Designing a minibinder against a Rap1a immunity protein domain

The target was a Rap1a immunity protein domain-containing protein from Hyphomicrobiales.

Target sequence: MTRARKLKISSILAGSLVFAIDSTAFADQQFDADKVMKEMDEVQRYTYLAGVIEGLAVARYMKDGKQSAGMNCIYDWFYDDKSTVDTIYAAFRKYGTYPPGSVVDVLAKQKCGE

Starting binder: MSPEELKEFIAEFLDIEEFKELEEEFKEAENLEDLKEAMKSFKDFARSAYEELEDFTPEQLLELFSTAFKKLIKALEERRKQ

Backbone model:
């Protein structure tokens, strides 16, 4: 009786912990590139992209030991190349189930290296 | 730097005239083209800040960036509500 109660309690606690971790809202929200294309208006979508670009740019700057060449390549790619936003949106449509930040990261690395 | 000290530094760093002008640019954006210009201005502000903050770790720079960006998005969203 006592061992069976402890096993049940341990199973409940383990299940609750796993459920609490797995029930974090954004793990189940299916936020993906398709949602960016279908649920955001043009202003929201560009704002989202600009946030992603800034994060990638600062991460590259730090990875490069505070050298600006890679960071500036990412900035120039996004802000100075008129085709880039359309390229990103085409990729979001093709890879709609992927996290959109990961899609942008891959494209930025293809353009600006690692 | 403790998290509390970082938070206070960021609040003071973003209280400068240069960032207040940037907030106003976002608040006054009426269309996508205005937003693109405002984001270019933010990018230039961020680049200068990274160069000025030589001793910041990656985590500290990301905290600064996310704080600044949230303020600018708030300014943009208040414009769109009106």
């Amino acid at each position: 009786m006592t061992r069976a109660r402890k096993l049940k309690i341990s199973s409940i606690l383990a299940g609750s912990l796993v459920f609490a971790i797995d029930s974090t809202a954004f793990a189940d929200q299916q936020f993906d590139a398709d949602k960016v294309m279908k649920e955001m208006d043009e202003v929201q979508r560009y704002t989202y992209l600009a946030g992603v670009i800034e994060g990638l740019a600062v991460a590259r700057y730090m990875k490069d030991g505070k050298q600006s060449a890679g960071m500036n390549c990412i900035y120039d790619w996004f802000y100075d190349d008129k085709s880039t936003v359309d390229t990103i949106y085409a990729a979001f449509r093709k890879y709609g189930t992927y996290p959109p930040g990961s899609v942008v990261d891959v494209l930025a690395k293809q353009k600006c290296g690692e | 730097m403790s998290p509390e000290e970082l938070k206070e530094f960021i609040a003071e760093f973003l209280d400068i005239e240069e960032f207040k002008e940037l907030e106003e640019e976002f608040k006054e954006a009426e269309n996508l083209e205005d937003l693109k210009e405002a984001m270019k201005s933010f990018k230039d502000f961020a680049r200068s800040a990274y160069e000025e903050l030589e001793d910041f770790t990656p985590e500290q720079l990301l905290e600064l960036f996310s704080t600044a960006f949230k303020k600018l998005i708030k300014a943009l969203e208040e414009r769109r509500k009106q």

Nothing was measured in a lab: every structure and outcome here is a computer prediction.

The first candidate, A46→K in the binder's third helix, gave looser predicted binding than the starting design. Alanine had only grazed target E54 and Y75, while lysine lay against both and formed a salt bridge with the glutamate. However, binder Y50 lost its hydrogen bond to that same glutamate and its contact with target V58, which may have outweighed the gain.

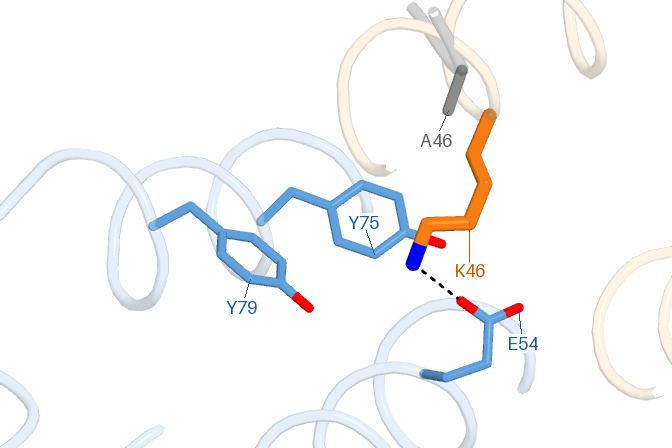
A46→K, with the old side chain in gray, the new one in orange, and target E54, Y75 and Y79 in blue. Dashes in these pictures mark polar contacts in a single prediction; some don't hold up in repeat predictions, and the text doesn't count them.

With A46→K + F69→L, the modelled interface was likely worse than the starting one. Lysine made the same trade at the expense of binder Y50. In the fourth helix, F69 had rested on target G51, which the smaller leucine hardly reached.

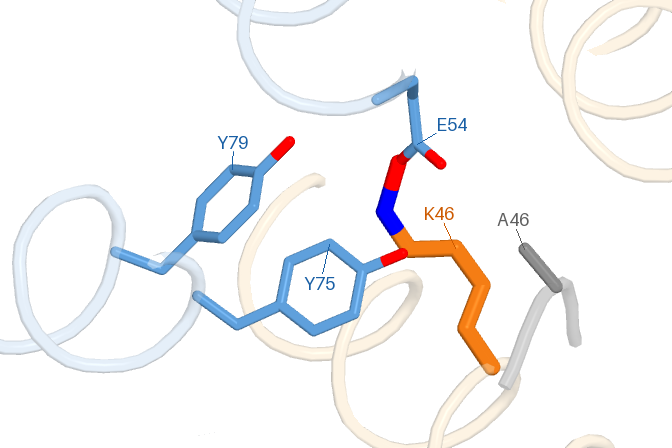
A46→K beside target E54, Y75 and Y79.

R47→I + S66→T seemed to hurt predicted binding. Binder position 47 exchanged a hydrogen bond to target N72 for nonpolar contact with target Y75, and position 66 made no steady contact before or after. Neither mutation could be blamed individually.

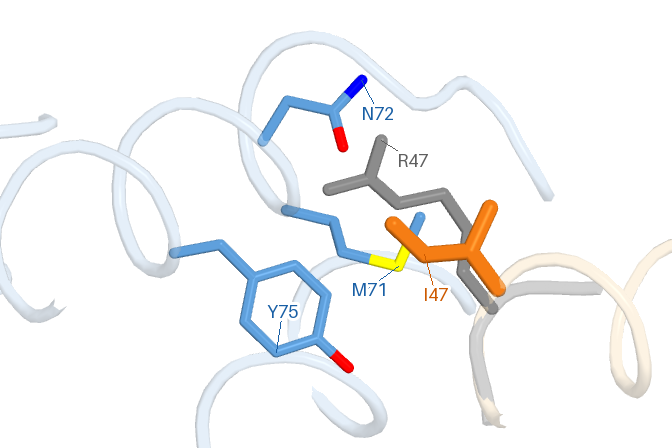
R47→I near target M71, N72 and Y75, with the old binder overlaid on the new pose.

L32→F was expected to weaken binding. Both side chains, early in the third helix, lay against target E42 and Y46, but the binder shifted. The larger ring may have been awkward to accommodate there.

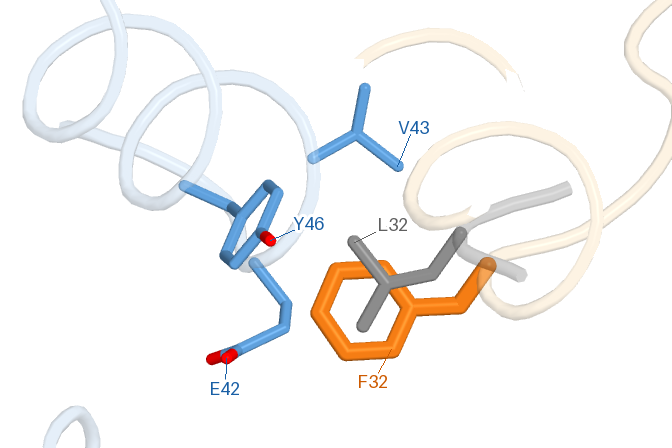
L32→F beside target E42, V43 and Y46.

For L32→F + A46→K + E54→K, the computed verdict was strongly unfavorable. The binder's own E54 had made a backbone hydrogen bond to target K66, which disappeared with lysine in its place. The binder also moved, and its Y50 left target V58. Placing one positive charge near another may have added to the cost of the other two mutations.

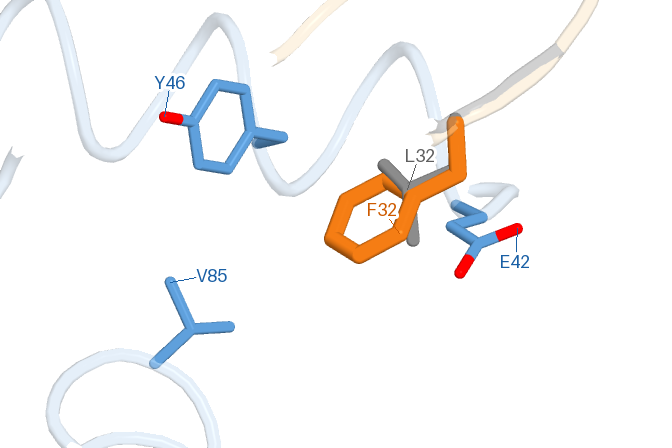
L32→F near target E42, Y46 and V85, with the old binder overlaid on the new pose.

L32→F + Q60→E produced much looser predicted binding than the starting design. The ring kept leucine's partners, and the binder shifted again. The drop exceeded that of L32→F alone, but binder position 60 had no steady target contact in either form, so the contacts do not explain the difference.

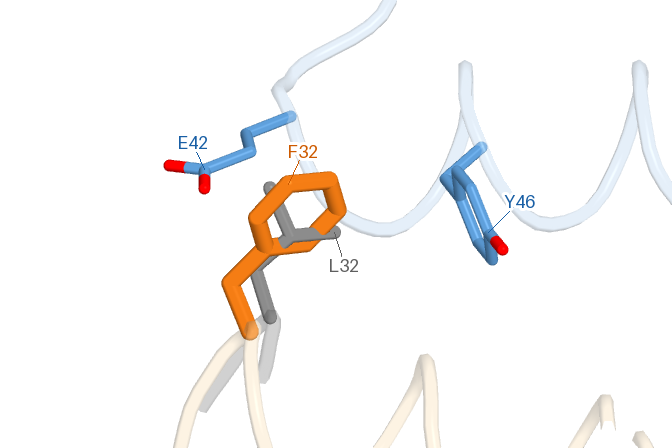
L32→F near target E42 and Y46, with the old binder overlaid on the new pose.

The modelled interface for F56→L + P58→A + L76→Y was likely on a par with the starting one. Binder loop position 56 kept its backbone hydrogen bond to target K66, and A58 still met target M62. Tyrosine settled against target V43, but binder L35 and R80 lost contacts as the pose moved. Gains and losses may have cancelled, and the candidate was not kept.

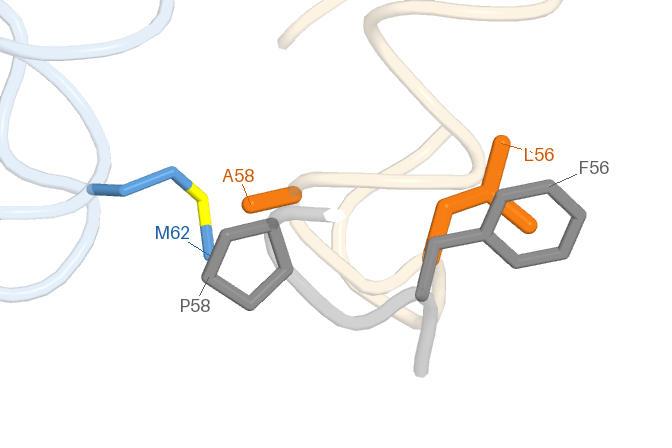
F56→L and P58→A with target M62.

L32→F + M39→F looked neutral for predicted binding and was also set aside. Binder F39 occupied methionine's place among target Y46, T47, A50 and Y79. Since L32→F alone had been harmful, M39→F appeared to compensate, perhaps because an aromatic ring suits a patch lined by two tyrosines.

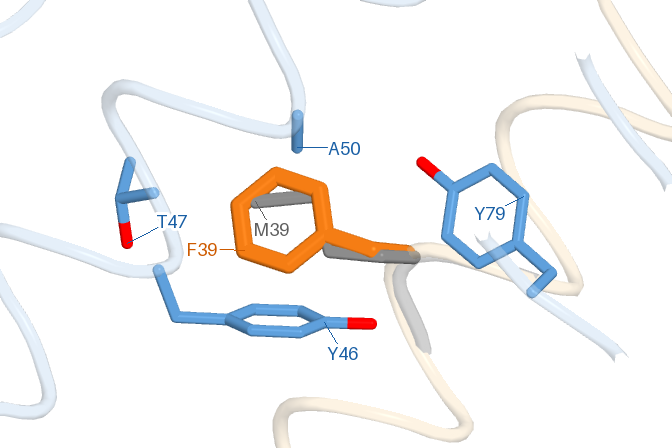
M39→F among target Y46, T47, A50 and Y79, with the old binder overlaid on the new pose.

M39→F + R47→I + P58→A was expected to improve binding, and it became the best design so far. F39 filled the same tyrosine-lined patch, I47 leaned on target Y75 instead of bonding to target N72, and A58 retained contact with target M62. Better nonpolar packing is a plausible reason, though the credit could not be divided. All three mutations were carried forward.

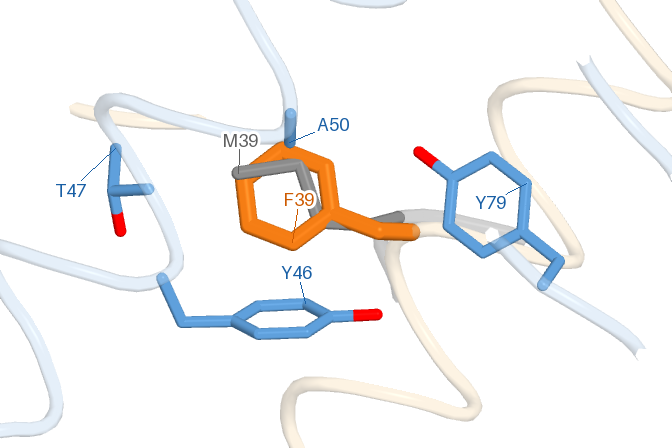
M39→F among target Y46, T47, A50 and Y79.

The prediction for K40→P + A58→D + L62→A was strongly unfavorable, and the binder could no longer be placed reliably. Its K40 had touched target Y79 and paired with target D80, while its A58 and L62 had met target M62 and V58. A proline within a helix, a charge beside a nonpolar partner and a shortened side chain could each have contributed.

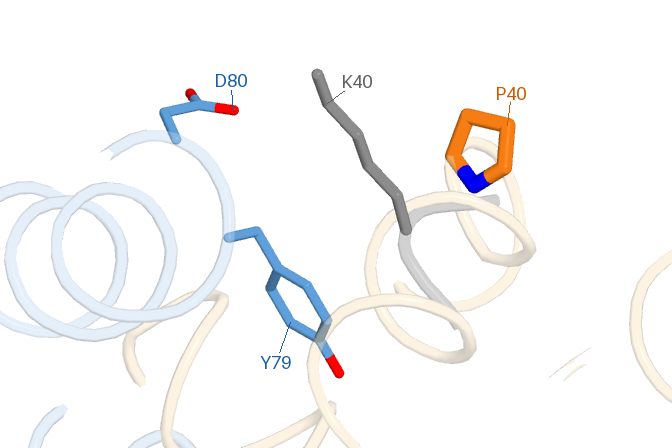
K40→P near target Y79 and D80, with the candidate overlaid on the earlier design's pose.

L35→Y gave tighter predicted binding than the best design so far and was kept. This third-helix tyrosine held on to target V43 but gave up leucine's contact with target Y46. Binder L32 and L76 now also reached V43, suggesting that the benefit came from closer packing around that valine.

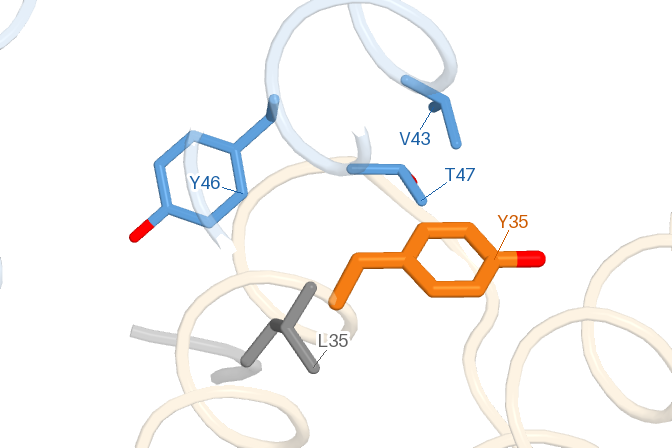
L35→Y beside target V43, Y46 and T47.

With F69→L, the modelled interface was likely far worse than that of the best design so far. Leucine lost the contact with target G51, the binder shifted, and its L32 and R80 came away from target V43. Glycine leaves a hollow on a helix surface, and a large ring probably reaches into it where leucine cannot.

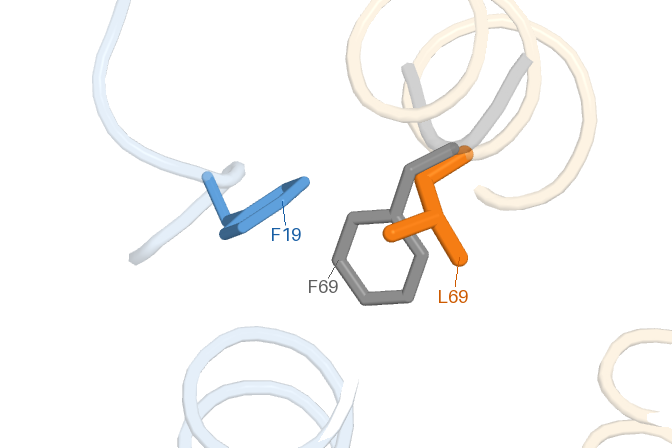
F69→L with target F19, the old binder overlaid on the new pose.

F39→L + F65→R seemed to hurt predicted binding badly. Leucine no longer reached target T47. Arginine stayed against target E54 without forming a salt bridge, and binder F69 slipped off target G51. Losing either ring could have mattered, and a nearby opposite charge did not rescue the design.

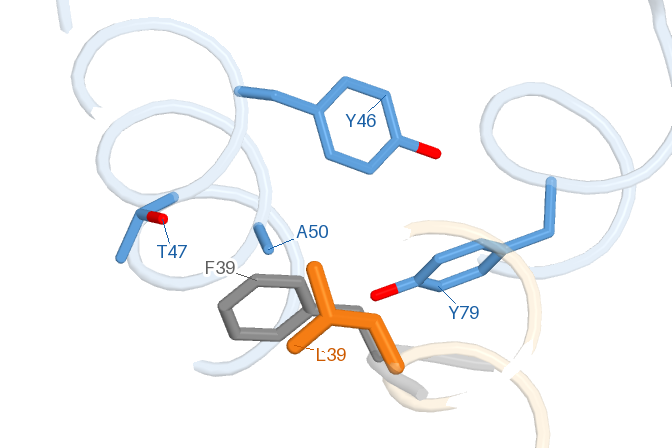
F39→L among target Y46, T47, A50 and Y79.

A46→K, now made on the best design so far, was expected to weaken binding greatly. Lysine again turned a marginal contact with target E54 into a salt bridge, but the binder shifted and its L32 and R80 lost target V43. The charge pair may again have come at the price of packing elsewhere.

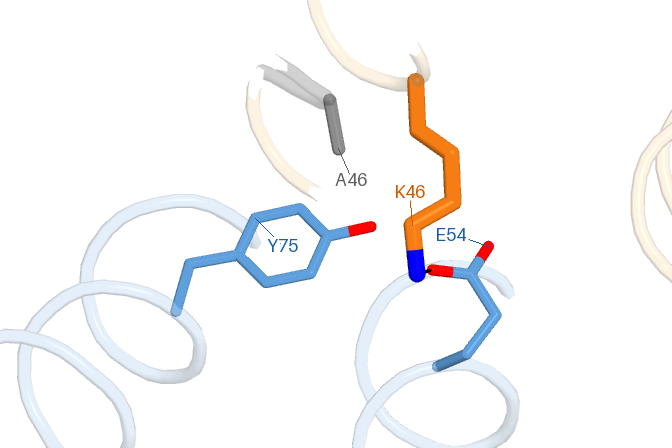
A46→K beside target E54 and Y75.

For L32→F + K36→I + K70→A, the computed verdict was unfavorable. In the binder's third helix, F32 kept leucine's partners, target E42, V43 and Y46, and I36 rested on target Y46 as lysine had. Binder position 70 had no lasting target contact before or after. These unchanged contacts do not explain the loss, though it agreed with the earlier result for L32→F alone.

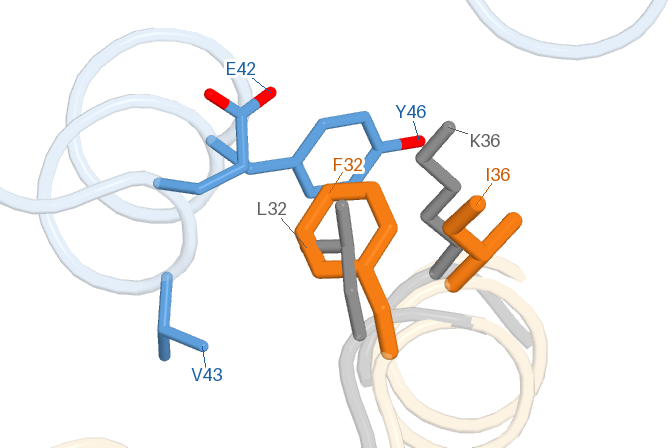
L32→F and K36→I beside target E42, V43 and Y46.

A46→K + S66→T produced tighter predicted binding than the best design so far, and both mutations were carried forward. Lysine paired with target E54 and hydrogen-bonded to target Y75. In the fourth helix, where serine had made no steady contact, threonine met target Y48 and V52. In the shifted pose, binder F26 reached target T47 and binder K36 bonded to the backbone of target Y79, although binder L32 and K43 lost some packing.

Because A46→K alone had fared badly on the same design, S66→T appeared to make the difference here. Its extra methyl group may support a pose that suits the lysine. Context probably mattered, since threonine had not engaged the target when paired with R47→I earlier.

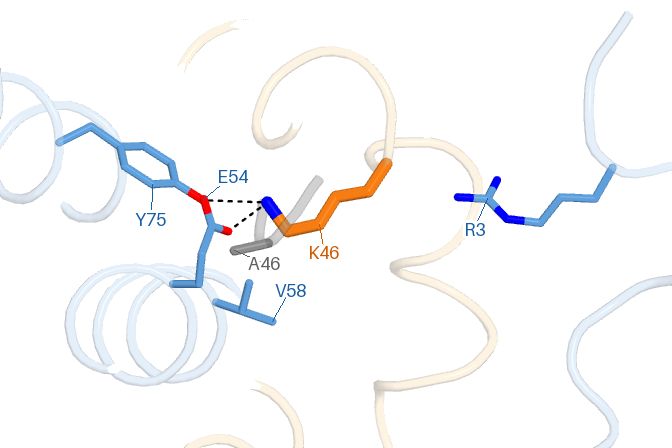
A46→K near target R3, E54, V58 and Y75, with the old binder overlaid on the new pose.

With M1→W + F9→V + F69→N, the modelled interface was likely far worse than that of the best design so far. Binder F69 had by now covered target T47, A50, G51 and E54, but asparagine held none of them, and the binder took a different pose. In the first helix, valine lost the contact that F9 had made with target L7, while the binder's first residue had no steady partner either way. Replacing the ring at 69 with a small polar side chain was a likely cause, although the other mutations could have contributed.

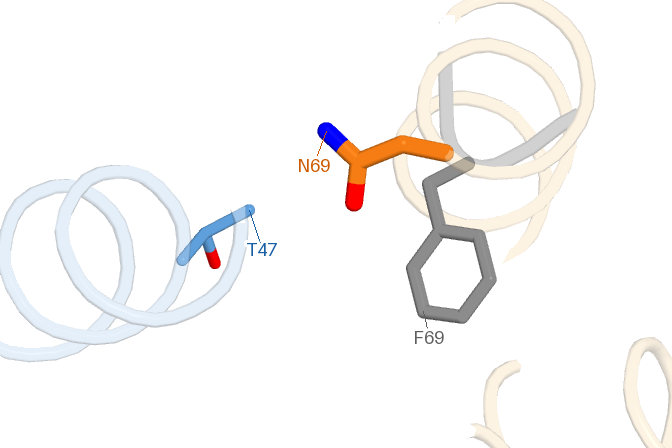
F69→N near target T47, with the old binder overlaid on the new pose.

R80→N seemed to hurt predicted binding severely. Near the end of the binder's fourth helix, arginine had formed a salt bridge with target D41. The shorter, uncharged asparagine found no steady partner, the pose moved, and binder K36 lost its hydrogen bond to the backbone of target Y79. The charge pair probably helped anchor this end of the binder.

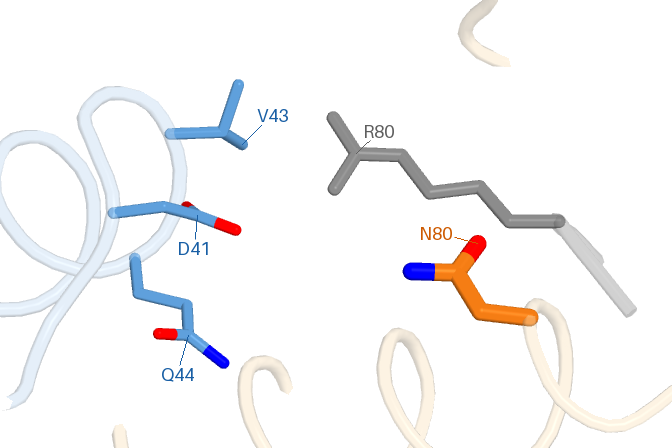
R80→N near target D41, V43 and Q44.

The best design overall was the one produced by A46→K + S66→T. Relative to the start, it carried L35→Y + M39→F + A46→K + R47→I + P58→A + S66→T. It was predicted to bind far better than the starting design, and its interface was modelled with confidence.

Final binder: MSPEELKEFIAEFLDIEEFKELEEEFKEAENLEDYKEAFKSFKDFKISAYEELEDFTAEQLLELFTTAFKKLIKALEERRKQ

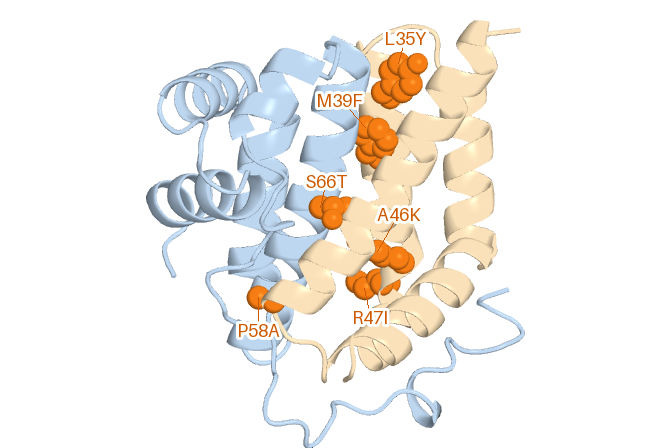
The final complex, with the target in pale blue, the binder in pale orange, and side chains that differ from the start as orange spheres.

Against this target, the predictions favor a binder whose third and fourth helices lay aromatic and other nonpolar side chains along the target's helical surface from V43 to M62. The clearest preference is for phenylalanine at binder position 69, over target G51. Phenylalanine also appears to suit position 39, between target Y46 and Y79, and position 65, by target G51 and G55, though neither position was changed alone. Around these rings, the predictions favor tyrosine at 35 against target V43 and leucine at 32 against target Y46, with binder Y50 and L62 supplying further packing.

The favored charges are arginine at binder position 80, facing target D41, and lysine at 46, facing target E54, although that lysine helped only alongside threonine at 66. The predictions argue against shrinking binder F69, removing R80 or putting phenylalanine at 32. More tentatively, since these came with other mutations, they disfavor proline at 40, lysine at 54, aspartate at 58, alanine at 62 and arginine at 65. They favor a new salt bridge only when the surrounding packing supports it.